User: How can a small binder cover exposed hydrophobic side chains on a β-sheet while also satisfying the charged groups around them? My target is a DUF4440 domain-containing protein from Gammaproteobacteria, and my minibinder has 68 residues.

Target: MSNLQDEKAIAEGFLIEMLEADETGDYELFTRHYEEKDLVNFSRAVFEDDIKHMNARNGKNLGYEYFGSLQCYRADDHDGCYRFVWKGLYEKREALITIGIHRKNDTWYVNTSIVH

Starting binder: PVSPNKIRSSHSEEDDKEIIEWFKEQREYVIKRIEELEENGEDPEKAEELLRTLEFLLSEIIDIISSN

Structure prediction before any mutation:
Amino acid sequence: MSNLQDEKAIAEGFLIEMLEADETGDYELFTRHYEEKDLVNFSRAVFEDDIKHMNARNGKNLGYEYFGSLQCYRADDHDGCYRFVWKGLYEKREALITIGIHRKNDTWYVNTSIVH
Amino acid sequence: PVSPNKIRSSHSEEDDKEIIEWFKEQREYVIKRIEELEENGEDPEKAEELLRTLEFLLSEIIDIISSN
């Protein structure tokens, strides 16, 4: 297994914030680690609608279990690009949570966040 | 043009297909890397370990997505 302990800790920190943001409806908390260019199609209204669908489908988040991670193998212009996968534990079902992160100018950003 | 527009989707079959395809693409890259290492007489063990990890993740991802 690759040694991504530092990157995993960063991604898990982002996951915890985004799950809290989901529960409280806090758009600013959810988006605080995204680059502005990545938010151009992700307004507060889109976020609120997504929470509504997620609550209906999954219910409340009860936790998560780590599955694994991968460093990106595609060429890009970032110092690092990683994808992390958890099983999300929800009241109504299990879900797959994927988070992509990258480093740019010594700052870590989220670039993908999906609950499947 | 890149997947940064894929912020949060809790119900999209297209997102499910895209993550599966993304992992399949990563698997293909690793397979090619193993072939290159073997052709160059280099030790592929790290890449082979990564391939086993990818195959495990892909199996788990498919199971979760298919169960819903």

Expert: It needs nonpolar side chains that fit the surface and polar partners for any charges it buries. All the structures and outcomes here are computed predictions, untested by experiment.

User: How do the binder swaps P4→Y + H11→S + D15→I + Q26→D alter recognition of the target?

Expert: Predicted recognition is about the same, so the start remains the incumbent, the best design so far. Position 26 trades contacts with target L70 and Y73 for a salt bridge to target R83, and S11 hydrogen-bonds to target R57. Losses at binder I7 and I19 may offset these gains.

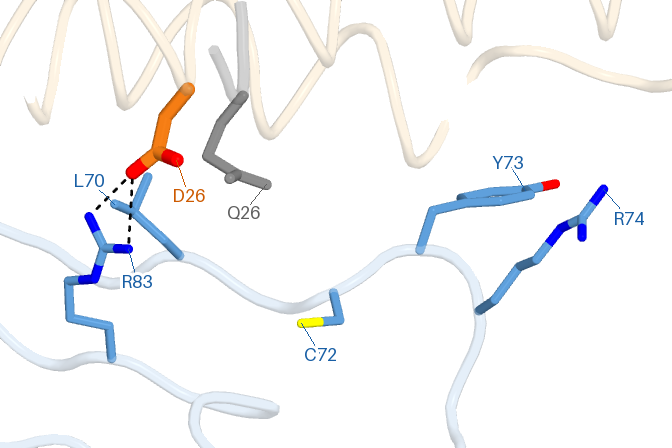
Q26→D near target L70, Y73 and R83, with the old side chain gray, the new one orange and target residues blue. These views use one predicted model apiece and draw its polar contacts as dashes; some don't hold up in repeat predictions, and the text doesn't count them.

User: Would you expect P4→F + I7→P + L54→V to loosen the binder's hold?

Expert: No, the predicted hold is far tighter, and this variant becomes the incumbent. F4 rests against target R83, where proline had no steady partner. P7 keeps target Y34 and F42, and V54 keeps target L70. An aromatic face against arginine and a stiffer loop could both help, but neither is isolated.

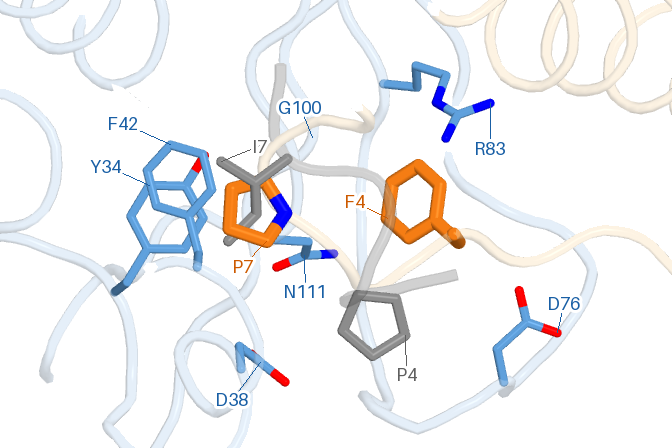
I7→P and P4→F with target Y34, F42 and R83.

User: Choose one label for E60→K: beneficial, detrimental, or neutral.

Expert: Beneficial in the model, so it is carried forward. Both side chains lie against target F67, so that contact doesn't explain the gain. Reversing the charge may improve the broader electrostatics.

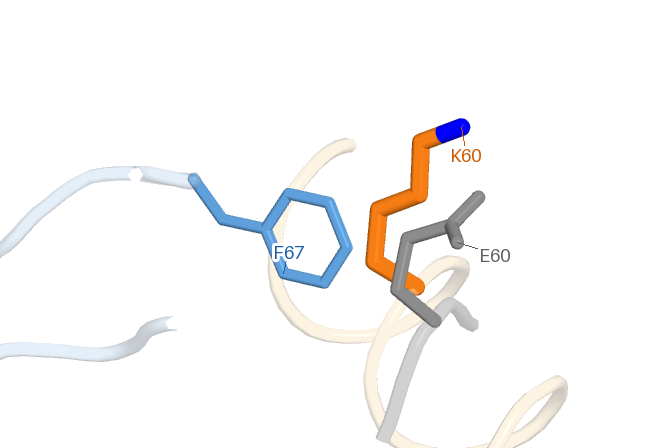
E60→K beside target F67.

User: What does D16→T do to recognition?

Expert: Predicted recognition worsens, so D16 stays. Threonine keeps the hydrogen bond to target H116 and also leans against it, but binder I19 loses target T98 and H116. The branched side chain may disturb its neighbour's fit.

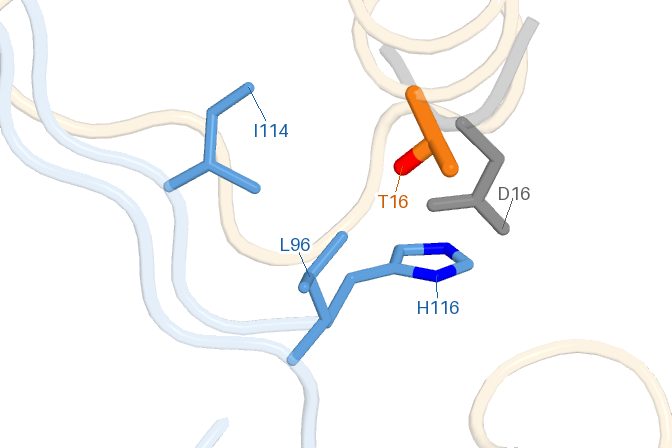
D16→T near target L96, I114 and H116.

User: Does I61→A loosen the hold?

Expert: No, the computed hold is about the same, and the incumbent stands. Alanine keeps target L96 but gives up target V85, which binder L57 now reaches, perhaps compensating.

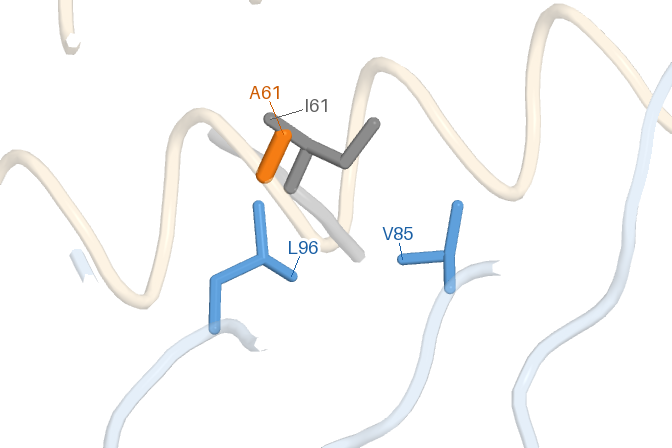
I61→A with target V85 and L96.

User: Which label fits P7→K + Q26→E + N68→D?

Expert: Strongly detrimental, by prediction. Proline nestles against target Y34, L39 and F42 and makes a backbone hydrogen bond with target S113, whereas lysine only grazes the surface. Binder R8 also loses its salt bridge to target D50. E26 and D68 gain bridges to target arginines, apparently too little to compensate.

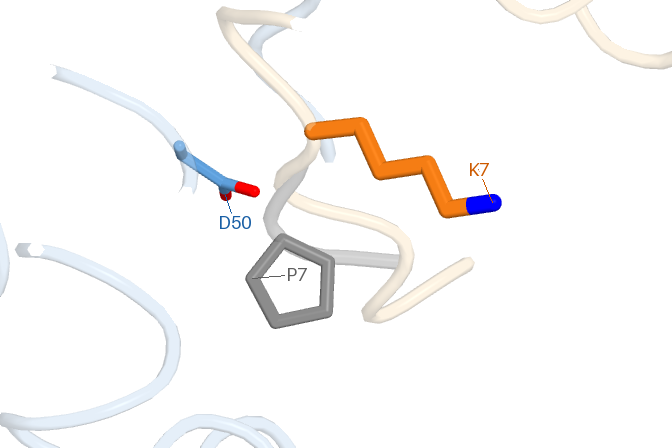
P7→K near target D50, with the old binder laid onto the new pose.

User: How does F23→Y alter recognition?

Expert: Modelled recognition worsens sharply. Phenylalanine touches target L70 and V85; tyrosine keeps only L70, and binder I19 loses target R83 and T98. The added hydroxyl probably fits poorly in this nonpolar patch, where shedding its water would be costly.

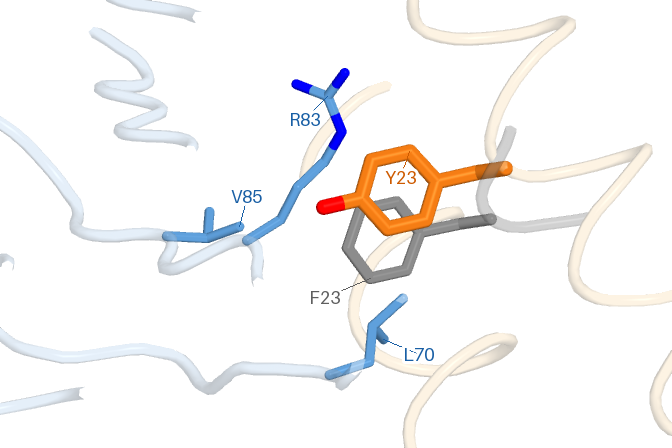
F23→Y among target L70, R83 and V85.

User: Would R8→F + S10→T + K60→F loosen the hold?

Expert: Yes, the predicted hold is far weaker. The model cannot place this variant reliably, so its contacts are unknown. Phenylalanine cannot replace R8's salt bridges to target D22 and D50, a plausible cause, though the other swaps may contribute.

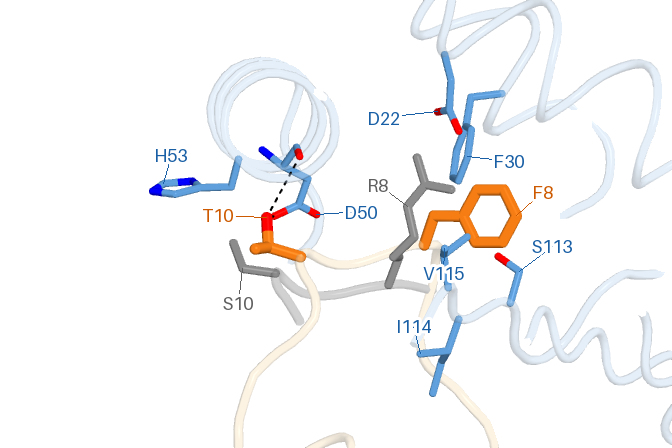
R8→F and S10→T with target D22, F30 and D50.

User: How would you label F4→Q + H11→E + L50→R + I65→L?

Expert: Beneficial in the prediction, and all four join the incumbent. Where L50 only brushes target L70, arginine lies along target L70 and Y73 and hydrogen-bonds to the backbone of target Q71, using both its hydrocarbon stem and its polar tip. L65 adds target H116. Q4 and E11 lose contact, so the helix gains may outweigh the loop losses.

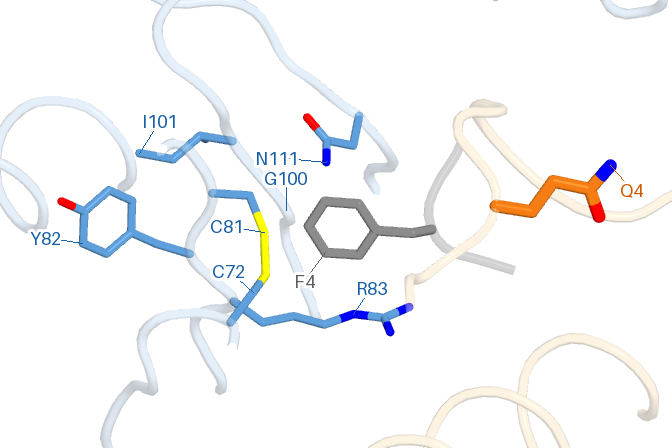
F4→Q near target C81, R83 and N111.

User: What happens to recognition with V2→P + Q26→R + Y29→K + K60→E?

Expert: It is predicted to worsen greatly. The binder shifts, positions 26 and 29 lose target L70, Y73 and R74, and R50 loses its bond to target Q71. New positive charges near target R74 may be repelled, and the variant also undoes the favorable swap at 60.

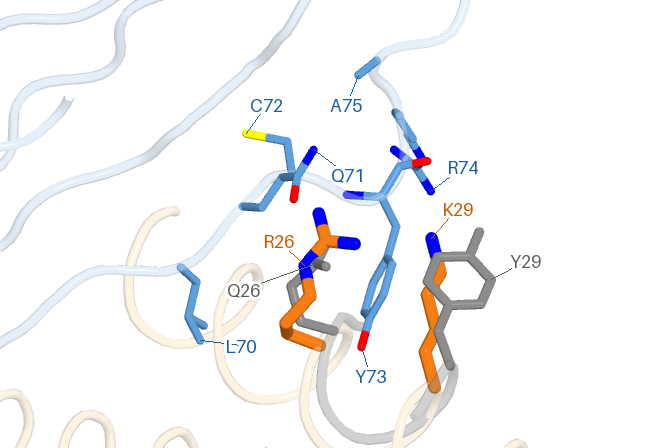
Q26→R and Y29→K beside target L70, Y73 and R74.

User: Should P1→G + K6→R + P44→A loosen the hold?

Expert: No, the expected hold is essentially unchanged, and the incumbent stays. Position 6 bonds to target N111 through its backbone, which arginine does equally well. Positions 1 and 44 have little or no target contact either way.

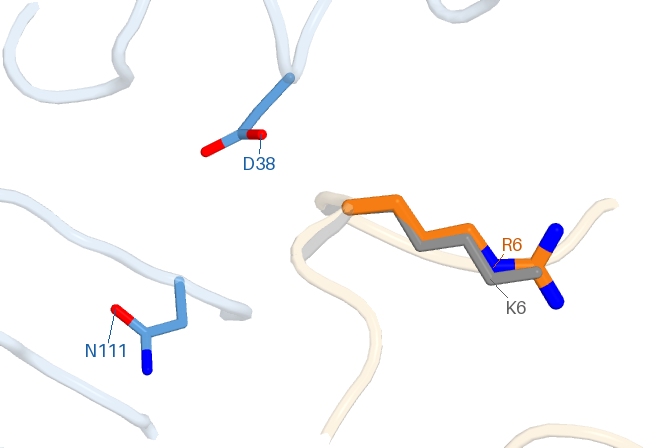
K6→R near target D38 and N111.

User: Is P1→D + K6→M + E18→Y + W22→E beneficial, detrimental, or neutral?

Expert: Detrimental, as modelled. E22 takes over E18's salt bridge to target R83, but tryptophan's broad cover of target L70, C72 and R83 disappears. M6 also loses the backbone bond to target N111. Either loss could matter.

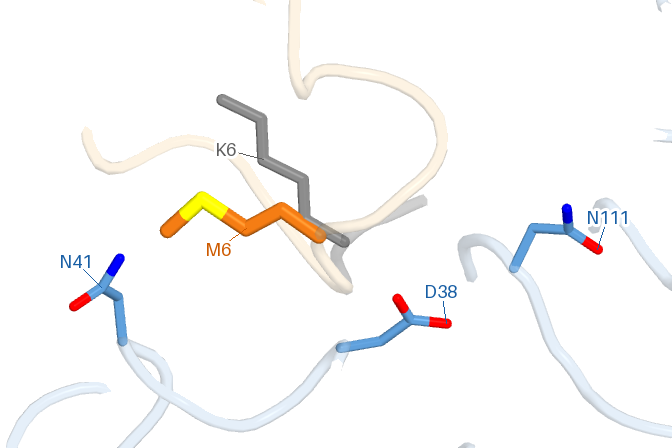
K6→M with target D38, N41 and N111.

User: How does V54→Y change recognition?

Expert: Computed recognition is far worse. Both residues touch target L70, but with tyrosine, binder R50 loses that same leucine, E18 loses target R83, and I61 loses target V85. The ring seems too bulky to let the helices settle.

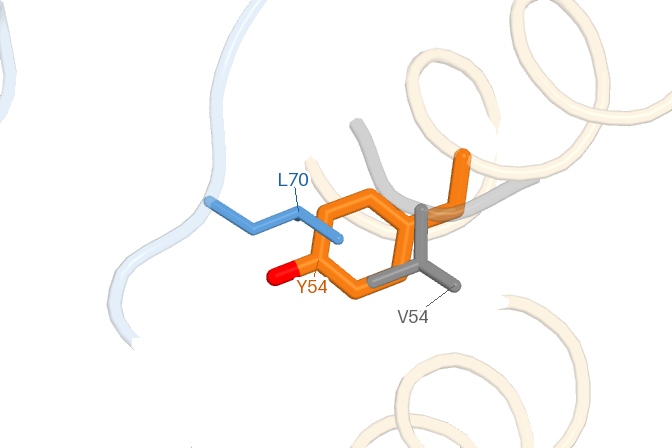
V54→Y beside target L70.

User: Would you expect Y29→V to loosen the hold?

Expert: No, the predicted hold hardly changes, and Y29 stays. Valine loses target R74 but still meets target Y73, suggesting that the full ring is dispensable.

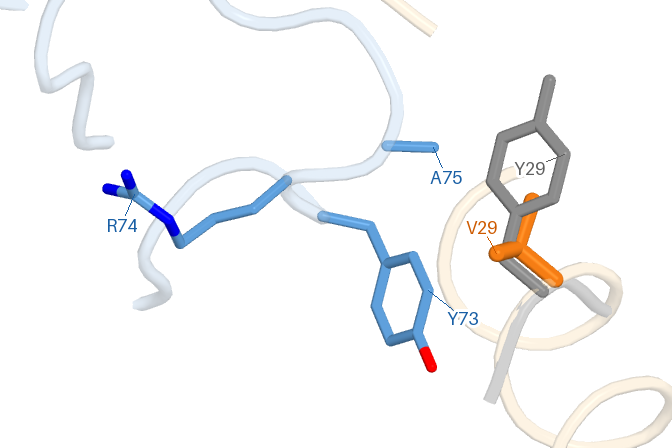
Y29→V near target Y73 and R74.

User: Choose a label for E18→W.

Expert: Neutral in the model, so E18 is retained. Its salt bridge to target R83 gives way to ring contact with target R83 and I114, apparently an even trade.

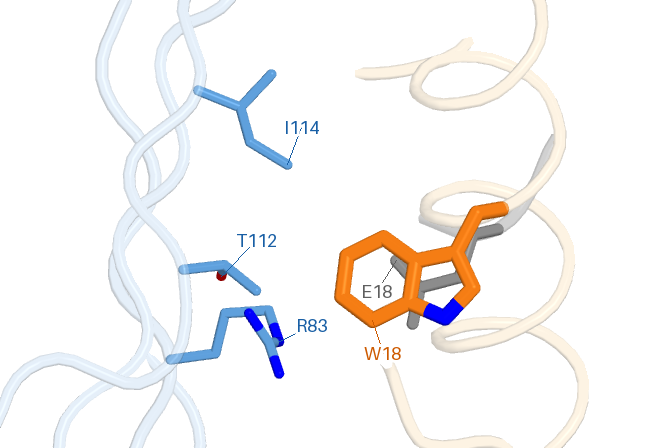
E18→W with target R83 and I114.

User: How does P1→E + R8→H + K60→F affect recognition?

Expert: Predicted recognition worsens. Histidine, shorter and mostly uncharged, loses arginine's bridges to target D22 and D50 and its bond to the backbone of target S113. F60 reaches beyond target F67 to V85, K87 and L96, but that wider contact doesn't rescue the combination.

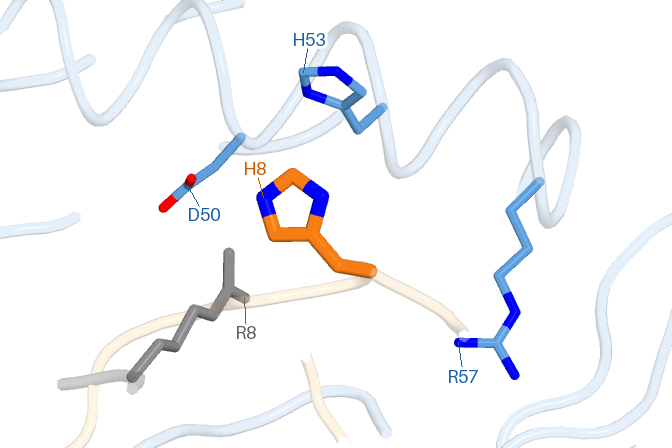
R8→H near target D50, H53 and R57, with the old binder laid onto the new pose.

User: Does N5→Q + Q26→R + E49→F loosen the hold?

Expert: Yes, the modelled hold loosens. Q5 loses target N111, while R26 and F49 lose hydrogen bonds to the target backbone at Y73 and M1, respectively. Binder R50's bond to target Q71 goes too, so the cost may be shared.

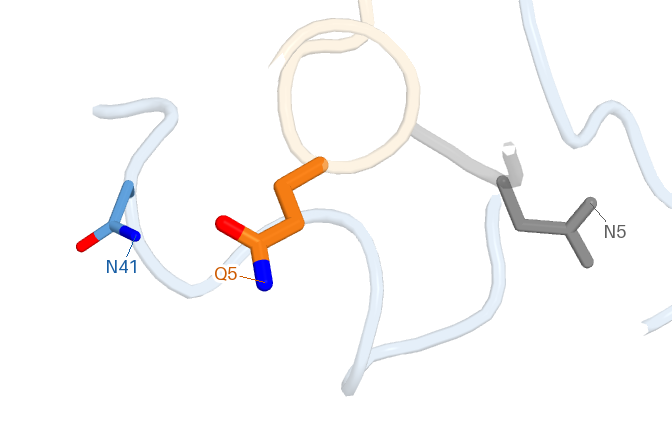
N5→Q near target N41, with the old binder laid onto the new pose.

User: Which label suits I19→W + Y29→M + I64→V?

Expert: Strongly detrimental, by prediction. W19 adds target I114, but M29 loses target Y73 and R74, and V64 loses target K87. Binder P7 and R8 both lose their bonds to target S113. Tryptophan may crowd that loop, though no variant tests it alone.

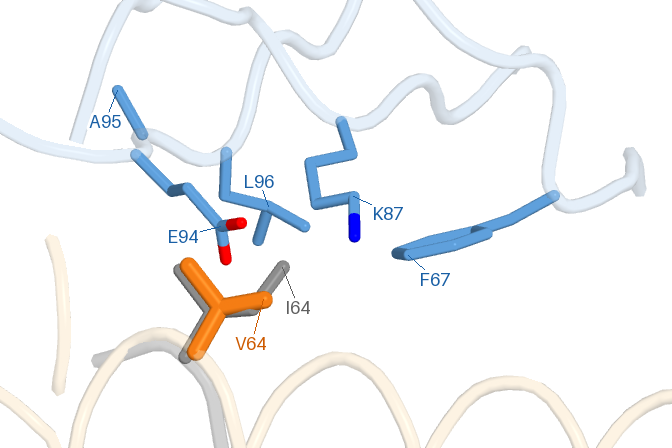
I64→V among target F67, K87, A95 and L96.

User: Which design comes out best overall?

Expert: The incumbent carrying P4→Q + I7→P + H11→E + L50→R + L54→V + E60→K + I65→L, which is predicted to bind far better than the start.

Final binder: PVSQNKPRSSESEEDDKEIIEWFKEQREYVIKRIEELEENGEDPEKAEERLRTVEFLLSKIIDILSSN

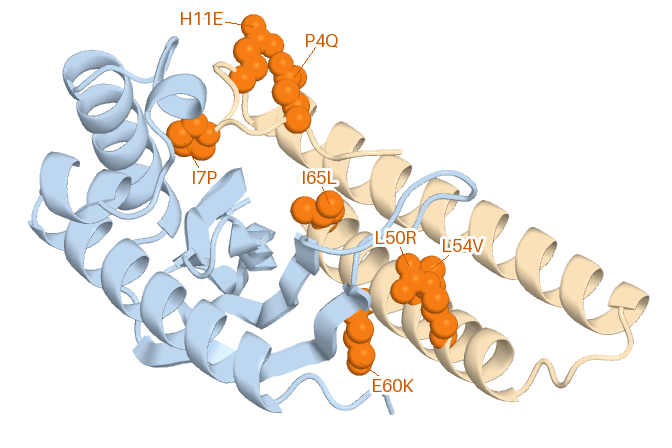
The whole final complex, with the target pale blue, the binder pale orange and side chains that differ from the start as orange spheres.

User: What does this target want from a binder?

Expert: In the binder's opening loop, the predictions favor proline at 7 against target F30, Y34 and F42, and arginine at 8 bridging target D22 and D50. Backbone hydrogen bonds tie this loop to target N111 and S113.

On the helices, they favor well-fitted nonpolar surfaces around target L70: tryptophan at 22, phenylalanine at 23, a compact valine at 54 and the stem of arginine at 50. Binder L57, I64 and L65 cover the patch around target F67 and L96. Aspartate is preferred to threonine at 16, and lysine to glutamate at 60, while 18, 29 and 61 each tolerate a quite different side chain.

The clearest thing to avoid is tyrosine at 23 or 54. With less certainty, because the swaps come in groups, the predictions also disfavor replacing R8 or placing lysine at 7, tryptophan at 19 or arginine at 26.